Engineer: The target is the mRNA interferase HigB from Planctomycetia: MNIISRPAILEAQRRHPRCRKWLEEWWRNARSAQWTSLEDVRRTYPSADQVNKFLIFDAPEAKRLIVGIRYSRETPYRGGTLFVKEFLTHSDYVRGNWKKG

The starting antibody Fv, numbered sequentially along each chain, is: VH: DVQLQESGPSLVKPSQTLSLTCSVTGDSLDFGLWSWIRKFPGNRLEYMGYVFFDGDTYYNPSLKSRISITRDTSKNQYYLDLNSVTTEDTATYYCANNNLGYWGQGTLVTVSA VL: DIVLTQSPATLSVTPGNSVSLSCRASQSILDELHWYQQKSHESPRLLIKFASESESGIPSRFSGSGSGTDFTLSINSVETEDFGMYFCQQDYAYPLTFGGGTKLEIK

Folding the sequences together gives this model.
């Protein structure tokens, strides 16, 4: 998958050092993946959900990684694209403000 | 094919607002990260900021109080507003997408009394 | 802000010879460095991403190497179409920053 943008993942690591290893593994797995559906995503991340155009990944420390998703078949871009939106605490995720836009 | 095209005035007076439009074809502003970059005389490039597909923005701190980036998804256009310009804002302005893989042709804007 | 220092400022070369362009970062940026070509009156063109990954459609004579703070763009057997400006750019942290450029010109 193409991932927009690497600085967003690195900033999340700086703000949440305990999640750094998970975020690096996520980056590596997602960058090498060719996900065509939520089912494909769930083979690597069984707890992943999709709400509208967003994938939600369960991270350590009750964090959530929110990314926009354009599967490889849905884009003029080769390989599909992930758009890193937010890395949220559980309380911010439940509040639901990330669904705007 | 994704194409970006800048448009707007080529001459702006000091203290006025510089306003530019980027028109996008071959992709939708409902997806992506949409940036403005400028190139000063002497070949120095400066990243100005972006608008994200969800409407969120980032602005370079050097421009934070003067810059606004907005979008109109119905027109597939996004915009740069730079307030209170000086002659030091004279540059070629580019729009670019995502990881800066596609750029517009650039538009020269001169700030002069 | 992360400062990228490119050297040399100008590189004169006879077509057919090989060259190397340097980009040095003010701090470690891992592999988060990208190379652009800009010819006169054109927009920048992405050549190399993540220090060493060629963009689709880029001639194989272009290659990148390095990590951390020191990065190199290599052009094997320079062609007449390769003359112009070359910029490095980092996306390790915002604001994204560019090097000052290297002008590649005919000797």
């Amino acid at each position: 998958m193409n991932i927009i943008s690497r600085p967003a993942i690195l900033e999340a690591q700086r703000r949440h050092p305990r999640c750094r290893k998970w975020l690096e593994e996520w980056w590596r797995n997602a960058r090498s993946a060719q996900w065509t559906s939520l089912e494909d995503v769930r083979r690597t991340y069984p707890s992943a959900d999709q709400v509208n155009k967003f994938l939600i990944f369960d991270a350590p420390e009750a964090k959530r990684l929110i990314v926009g998703i354009r599967y490889s078949r849905e884009t003029p871009y080769r390989g599909g694209t992930l758009f890193v939106k937010e890395f949220l605490t559980h309380s911010d995720y439940v509040r639901g403000n990330w669904k705007k836009g | 094919d994704v194409q970006l095209q800048e448009s707007g005035p080529s001459l702006v007076k000091p203290s006025q607002t510089l306003s530019l439009t980027c028109s996008v074809t071959g992709d939708s502003l409902d997806f992506g990260l949409w940036s403005w970059i400028r190139k000063f005389p002497g070949n120095r490039l400066e990243y100005m900021g972006y608008v994200f597909f969800d409407g969120d923005t980032y602005y370079n701190p050097s421009l934070k109080s003067r810059i606004s980036i907005t979008r109109d998804t119905s027109k597939n256009q996004y915009y740069l507003d730079l307030n209170s310009v000086t002659t030091e804002d004279t540059a070629t302005y580019y729009c670019a997408n995502n990881n800066l893989g596609y750029w517009g042709q650039g538009t020269l804007v001169t700030v002069s009394a | 802000d992360i400062v990228l220092t490119q050297s040399p400022a100008t590189l004169s070369v006879t077509p057919g010879n090989s060259v190397s362009l340097s980009c040095r970062a003010s701090q470690s940026i891992l592999d988060e460095l990208h190379w652009y070509q800009q010819k006169s009156h054109e927009s920048p063109r992405l050549l190399i991403k993540f220090a060493s990954e060629s963009e689709s459609g880029i001639p194989s004579r272009f290659s990148g190497s390095g990590s951390g703070t020191d990065f190199t763009l290599s052009i094997n057997s320079v062609e007449t179409e390769d003359f112009g400006m070359y910029f490095c750019q980092q996306d390790y942290a915002y604001p994204l920053t560019f090097g000052g450029g290297t002008k590649l010109e005919i000797k």

Analyst: All structures, and all verdicts on whether binding rises, falls or holds, are computed rather than measured.

Engineer: The first step is VH L33F/N97L with VL Y92L. The old residues pack on target I4, hydrogen-bond to Y77 and pack on L10, respectively. What happens?

Analyst: Computed binding drops sharply, with no reliable pose. Leucine cannot replace the asparagine's hydrogen bond, which may contribute. The starting design remains the parent, our running best.

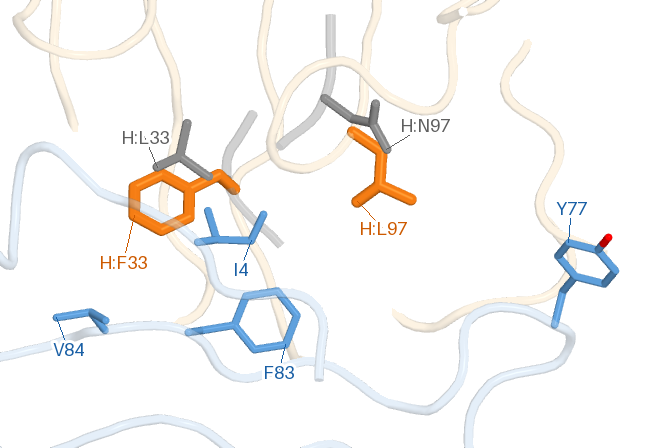
VH L33F/N97L near target I4, Y77 and F83, with old side chains gray, new ones orange and target residues blue. In every panel, a dashed line is a polar contact in that particular model; the text goes by what most predictions agree on, which may be fewer bonds.

Engineer: What about VH D27S with VL L30M/D91T? VH D27 salt-bridges target R70 and hydrogen-bonds to Y77; both VL residues graze target R6.

Analyst: This is a far poorer predicted binder, and its placement is uncertain. Serine lacks the charge to pair with target R70, a plausible cost.

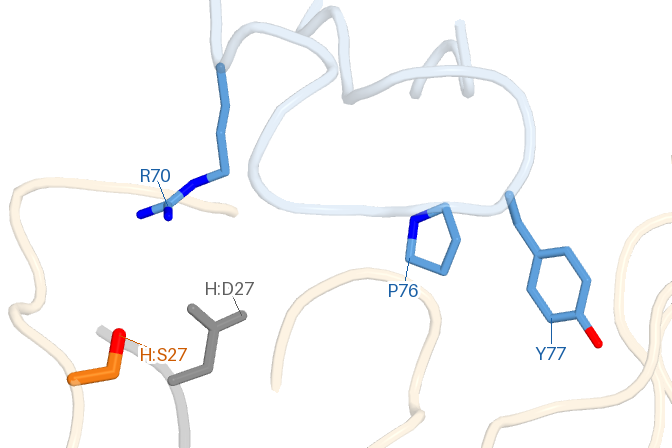
VH D27S near target R70, P76 and Y77.

Engineer: And VH G32L with VL F50Y? The glycine brushes target F83, and the phenylalanine lies against W27 and R31.

Analyst: Predicted binding is much weaker. Without a dependable pose, neither the leucine's bulk nor the added hydroxyl can be singled out.

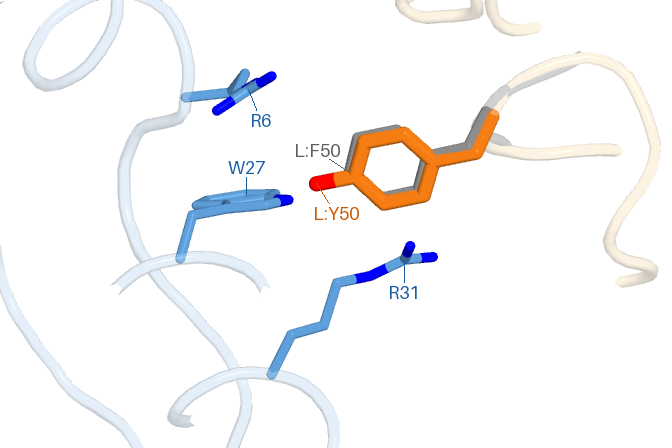
VL F50Y overlaid on the parent's pose, near target R6, W27 and R31.

Engineer: Next, VH Y102W with VL Y94F? VH Y102 skims target Y77, while VL Y94 hydrogen-bonds to target S5 and rests on P7.

Analyst: It comes out behind in the prediction. Both new rings pack, but the bond to target S5 disappears with the hydroxyl, possibly explaining the decline.

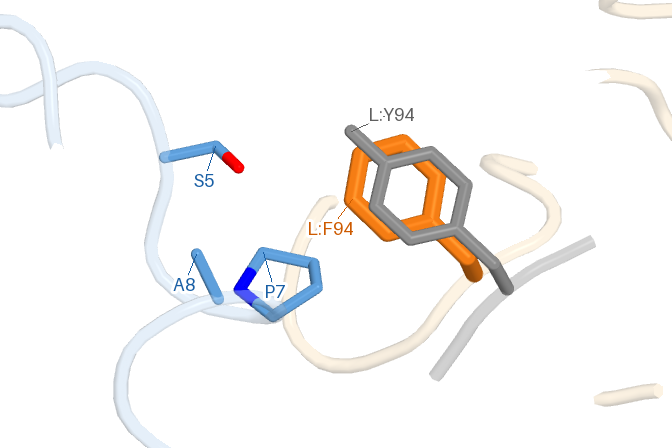
VL Y94F near target S5, P7 and A8.

Engineer: How about VH D30E with VL F50L? The aspartate only just reaches target K53; the ring covers W27 and R31.

Analyst: Computed binding goes up, making this the parent. VH E30 gains a backbone hydrogen bond with target K53, while VL L50 merely grazes target R31. The new bond may outweigh the lost packing.

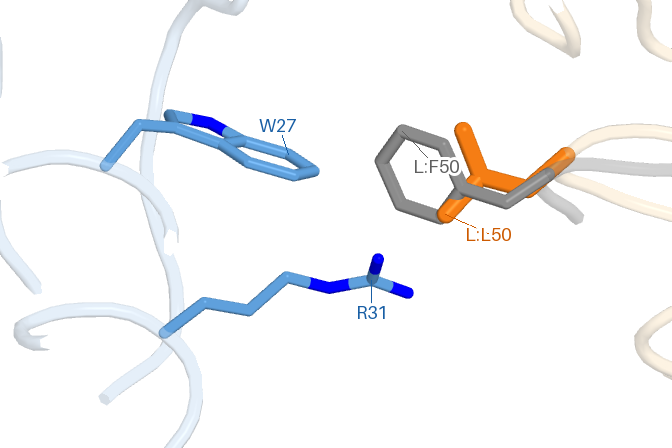
VL F50L near target W27 and R31.

Engineer: Then VH G32V/F52M/F53Q? All three touch target F83. VH F52 also meets target K85, and VH F53 meets target K53, F54 and G68.

Analyst: That is predicted to be very harmful, leaving no trustworthy pose. Removing two rings from a largely hydrophobic patch is a likely cause, though valine could also crowd it.

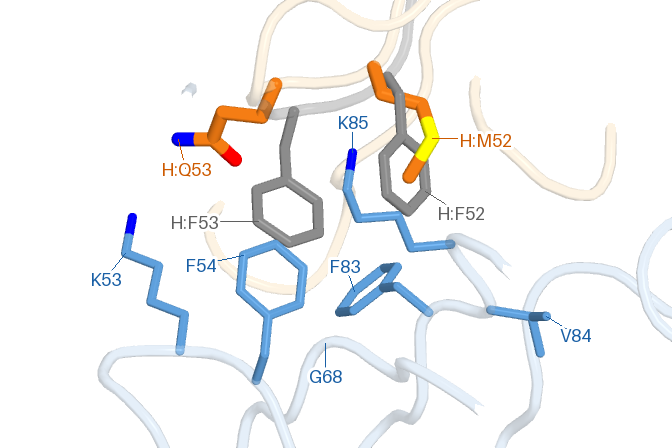
VH F52M/F53Q overlaid on the parent's pose, near target F54, F83 and K85.

Engineer: What of VH G32N with VL E32V? The glycine grazes target F83; the glutamate packs and forms a salt bridge with R6.

Analyst: Predicted binding is stronger, and both mutations carry forward. VH N32 hydrogen-bonds to target Y77 and packs on Y77 and F83. VL V32 still packs on target R6, so that salt bridge seems dispensable.

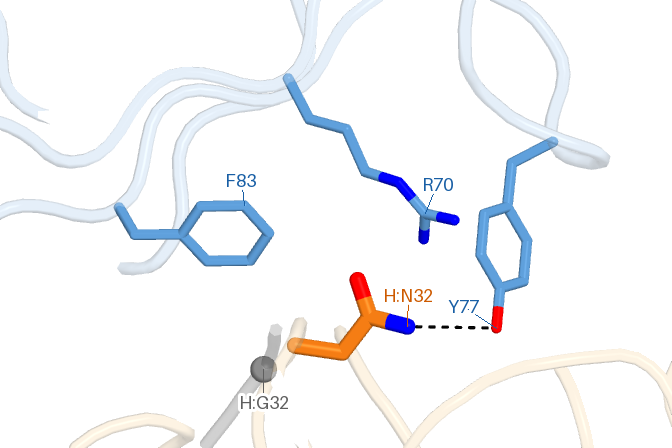
VH G32N near target R70, Y77 and F83.

Engineer: Suppose we take VL V32E/Y92F? Both old residues lean on target R6, and the tyrosine also on L10.

Analyst: The variant falls far behind in the prediction. The salt bridge to target R6 returns, but VL F92 keeps only target L10, and VL D31 loses its pairing with target R31. Those losses may outweigh the restored bridge.

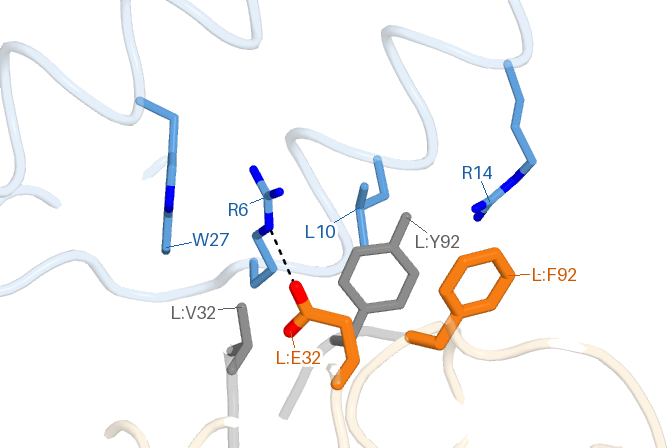
VL V32E/Y92F near target R6, L10 and R14.

Engineer: And VL Y92R/A93V? The tyrosine spans target R6 and L10; the alanine brushes P7 and L10.

Analyst: Computed binding goes down steeply. VL R92 retains only target L10, VL V93 has no lasting contact, and VL Y94 loses its bond to target S5. Arginine probably sits poorly near target R6 and R14.

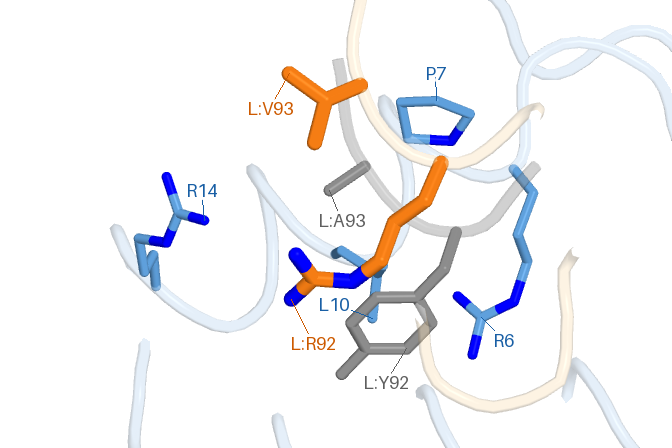
VL Y92R/A93V near target R6, P7, L10 and R14.

Engineer: What about VH L29I with VL Y94L? VH L29 has no stable target contact. VL Y94 bonds to target S5 and packs on P7 and E11.

Analyst: It is a much poorer predicted binder. Neither new residue holds the target, suggesting leucine cannot supply the tyrosine's reach and hydroxyl.

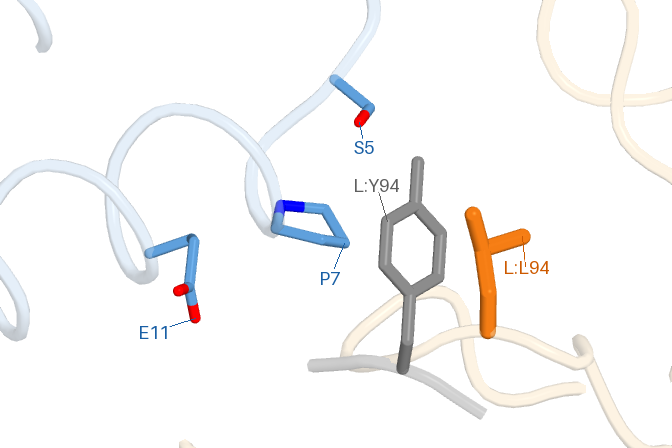
VL Y94L near target S5, P7 and E11.

Engineer: Now VL L50E/Y94K? The leucine packs on target R31, and the tyrosine has those same contacts.

Analyst: Predicted binding is far weaker. VL E50 salt-bridges target R6 and R31, but VL K94 finds no steady partner. The new charge pairs apparently cannot offset the lost tyrosine contacts and other losses nearby.

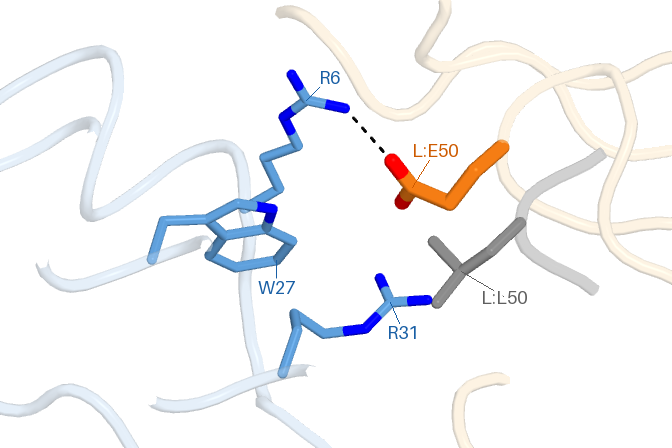
VL L50E near target R6, W27 and R31.

Engineer: Next, VH N32Q with VL K49G/L50F? The asparagine holds target Y77 and F83, the framework lysine hydrogen-bonds to N2, and the leucine meets R31.

Analyst: Computed binding plunges. VL F50 regains target W27, but VL G49 loses the bond, VH Q32 makes only glancing contacts, and VH D27 lets go of target Y77. Glutamine may be too long here.

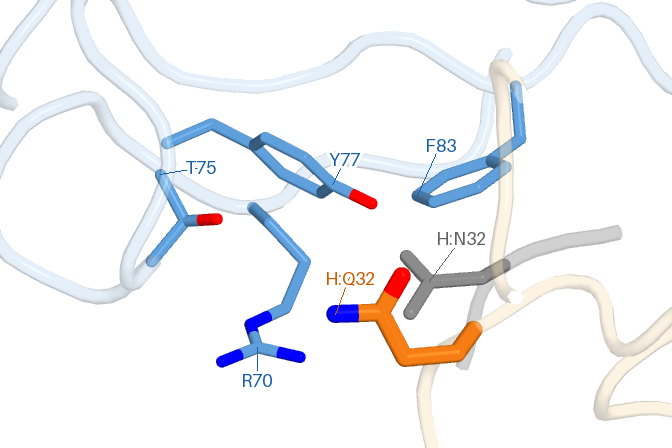
VH N32Q near target R70, Y77 and F83.

Engineer: How do VH D54R/N99D fare? The aspartate salt-bridges target K85 and touches G101; the asparagine skims I3 and I4.

Analyst: They are predicted to be very harmful together. Neither replacement keeps a contact, and the arginine is probably repelled by target K85.

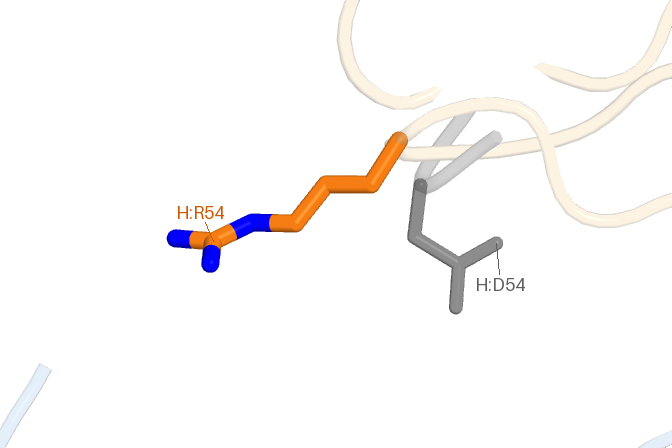
VH D54R with the parent overlaid on the new pose, and no target residue near enough to draw.

Engineer: And VH S28T/N32G with VL L50F? The serine has no steady contact, the asparagine holds target Y77 and F83, and the leucine touches R31.

Analyst: This comes out ahead in the prediction and becomes the parent. VL F50 covers target R6, W27 and R31. VH T28 grazes target R70, and VH G32 just brushes F83. VH E30 gains a salt bridge to target K53, and VH F31 packs on target F83. Together these may repay the asparagine's lost bond.

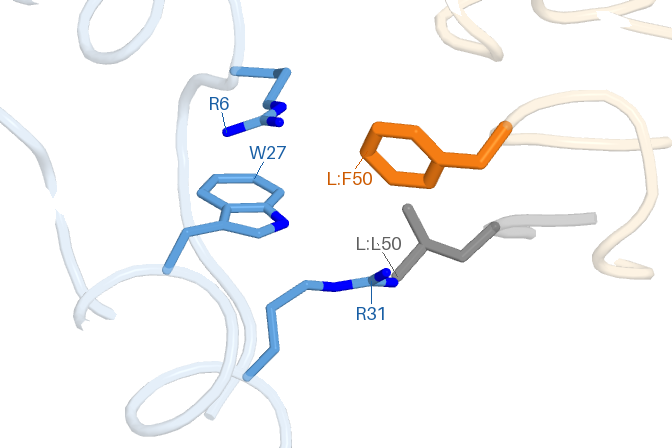
VL L50F near target R6, W27 and R31.

Engineer: What about VH L33F with VL Y94I? The leucine packs on target I4; the tyrosine holds S5 and P7.

Analyst: Predicted binding is much weaker. VH F33 still meets target I4, whereas VL I94 loses contact. That points toward the missing tyrosine, although VH L33F also featured in an earlier large drop.

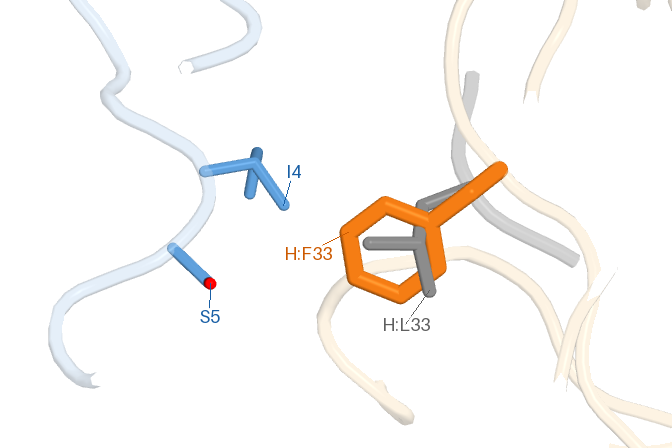
VH L33F near target I4 and S5.

Engineer: Then VH G26A/F31S with VL F50Y? The glycine brushes target P76. VH F31 packs on target K53, R70 and F83, and VL F50 on target R6, W27 and R31.

Analyst: Computed binding goes down heavily. VH A26 loses contact and VH S31 only grazes target R70. VL Y50 bonds to the target I3 backbone but leaves R6 and W27. Lost aromatic packing probably matters.

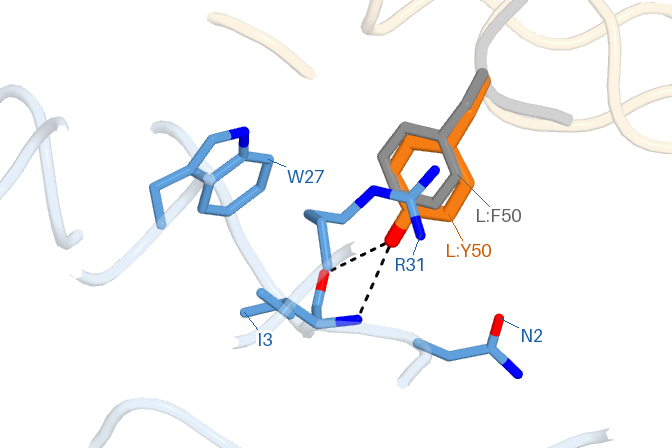
VL F50Y with the parent overlaid on the new pose, near target I3, W27 and R31.

Engineer: And VL F50Y with VH N99H? The phenylalanine has those same contacts, and the asparagine packs on target I4.

Analyst: It is a poorer predicted binder. VH H99 keeps target I4, and VL Y50 bonds to the target I3 backbone but leaves R6. Salt bridges from VH E30 to target K53 and VH D56 to target K85 vanish, perhaps because the pose shifts.

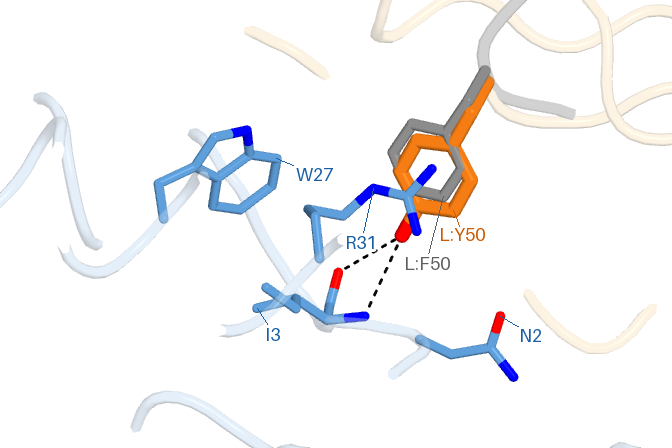
VL F50Y with the parent overlaid on the new pose, near target N2, I3, W27 and R31.

Engineer: What about VH L33M/Y102F? They pack on target I4 and Y77, respectively.

Analyst: The pair is predicted to be harmless, with no clear gain, so the parent stays. Both contacts persist, suggesting nonpolar packing suffices.

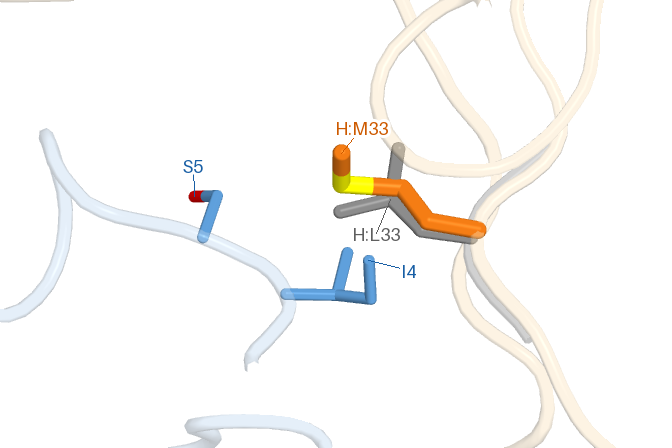
VH L33M near target I4 and S5.

Engineer: Which design is best overall?

Analyst: The one with VH S28T/D30E and VL E32V, a far better predicted binder than the start: VH: DVQLQESGPSLVKPSQTLSLTCSVTGDTLEFGLWSWIRKFPGNRLEYMGYVFFDGDTYYNPSLKSRISITRDTSKNQYYLDLNSVTTEDTATYYCANNNLGYWGQGTLVTVSA VL: DIVLTQSPATLSVTPGNSVSLSCRASQSILDVLHWYQQKSHESPRLLIKFASESESGIPSRFSGSGSGTDFTLSINSVETEDFGMYFCQQDYAYPLTFGGGTKLEIK

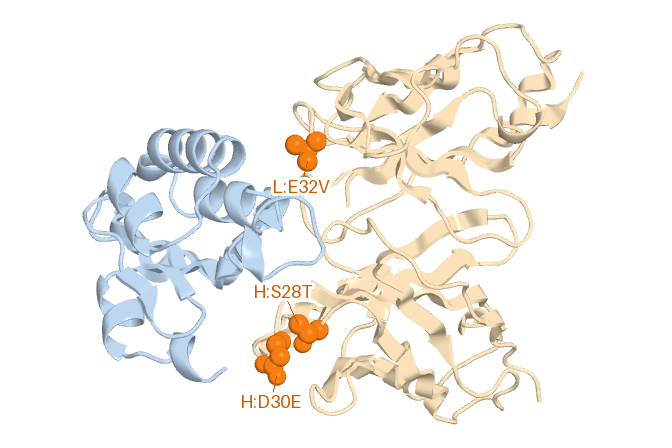
The final complex, with target pale blue, binder pale orange and side chains differing from the start as orange spheres.

Engineer: What does this target want from a binder?

Analyst: Mutations always came in groups, so individual roles are inferred. The predictions favor aromatic rings at VH F31, F52 and F53 around target F83, with acids at VH D27, E30 and D54 facing target R70, K53 and K85. Target Y77 takes hydrogen bonds from VH D27 and N97. Leucine or methionine suits VH 33 against target I4, and glycine or asparagine suits VH 32.

On VL, they favor Y94 for target S5 and P7, Y92 against L10, and V32 against R6. Phenylalanine at VL 50 covers target R6, W27 and R31, though leucine also served.

They argue against replacing VL Y94, stripping the VH rings, putting tyrosine at VL 50, or placing arginine near the target's positive charges. Extra salt bridges did not rescue predicted binding when existing packing and hydrogen bonds were lost.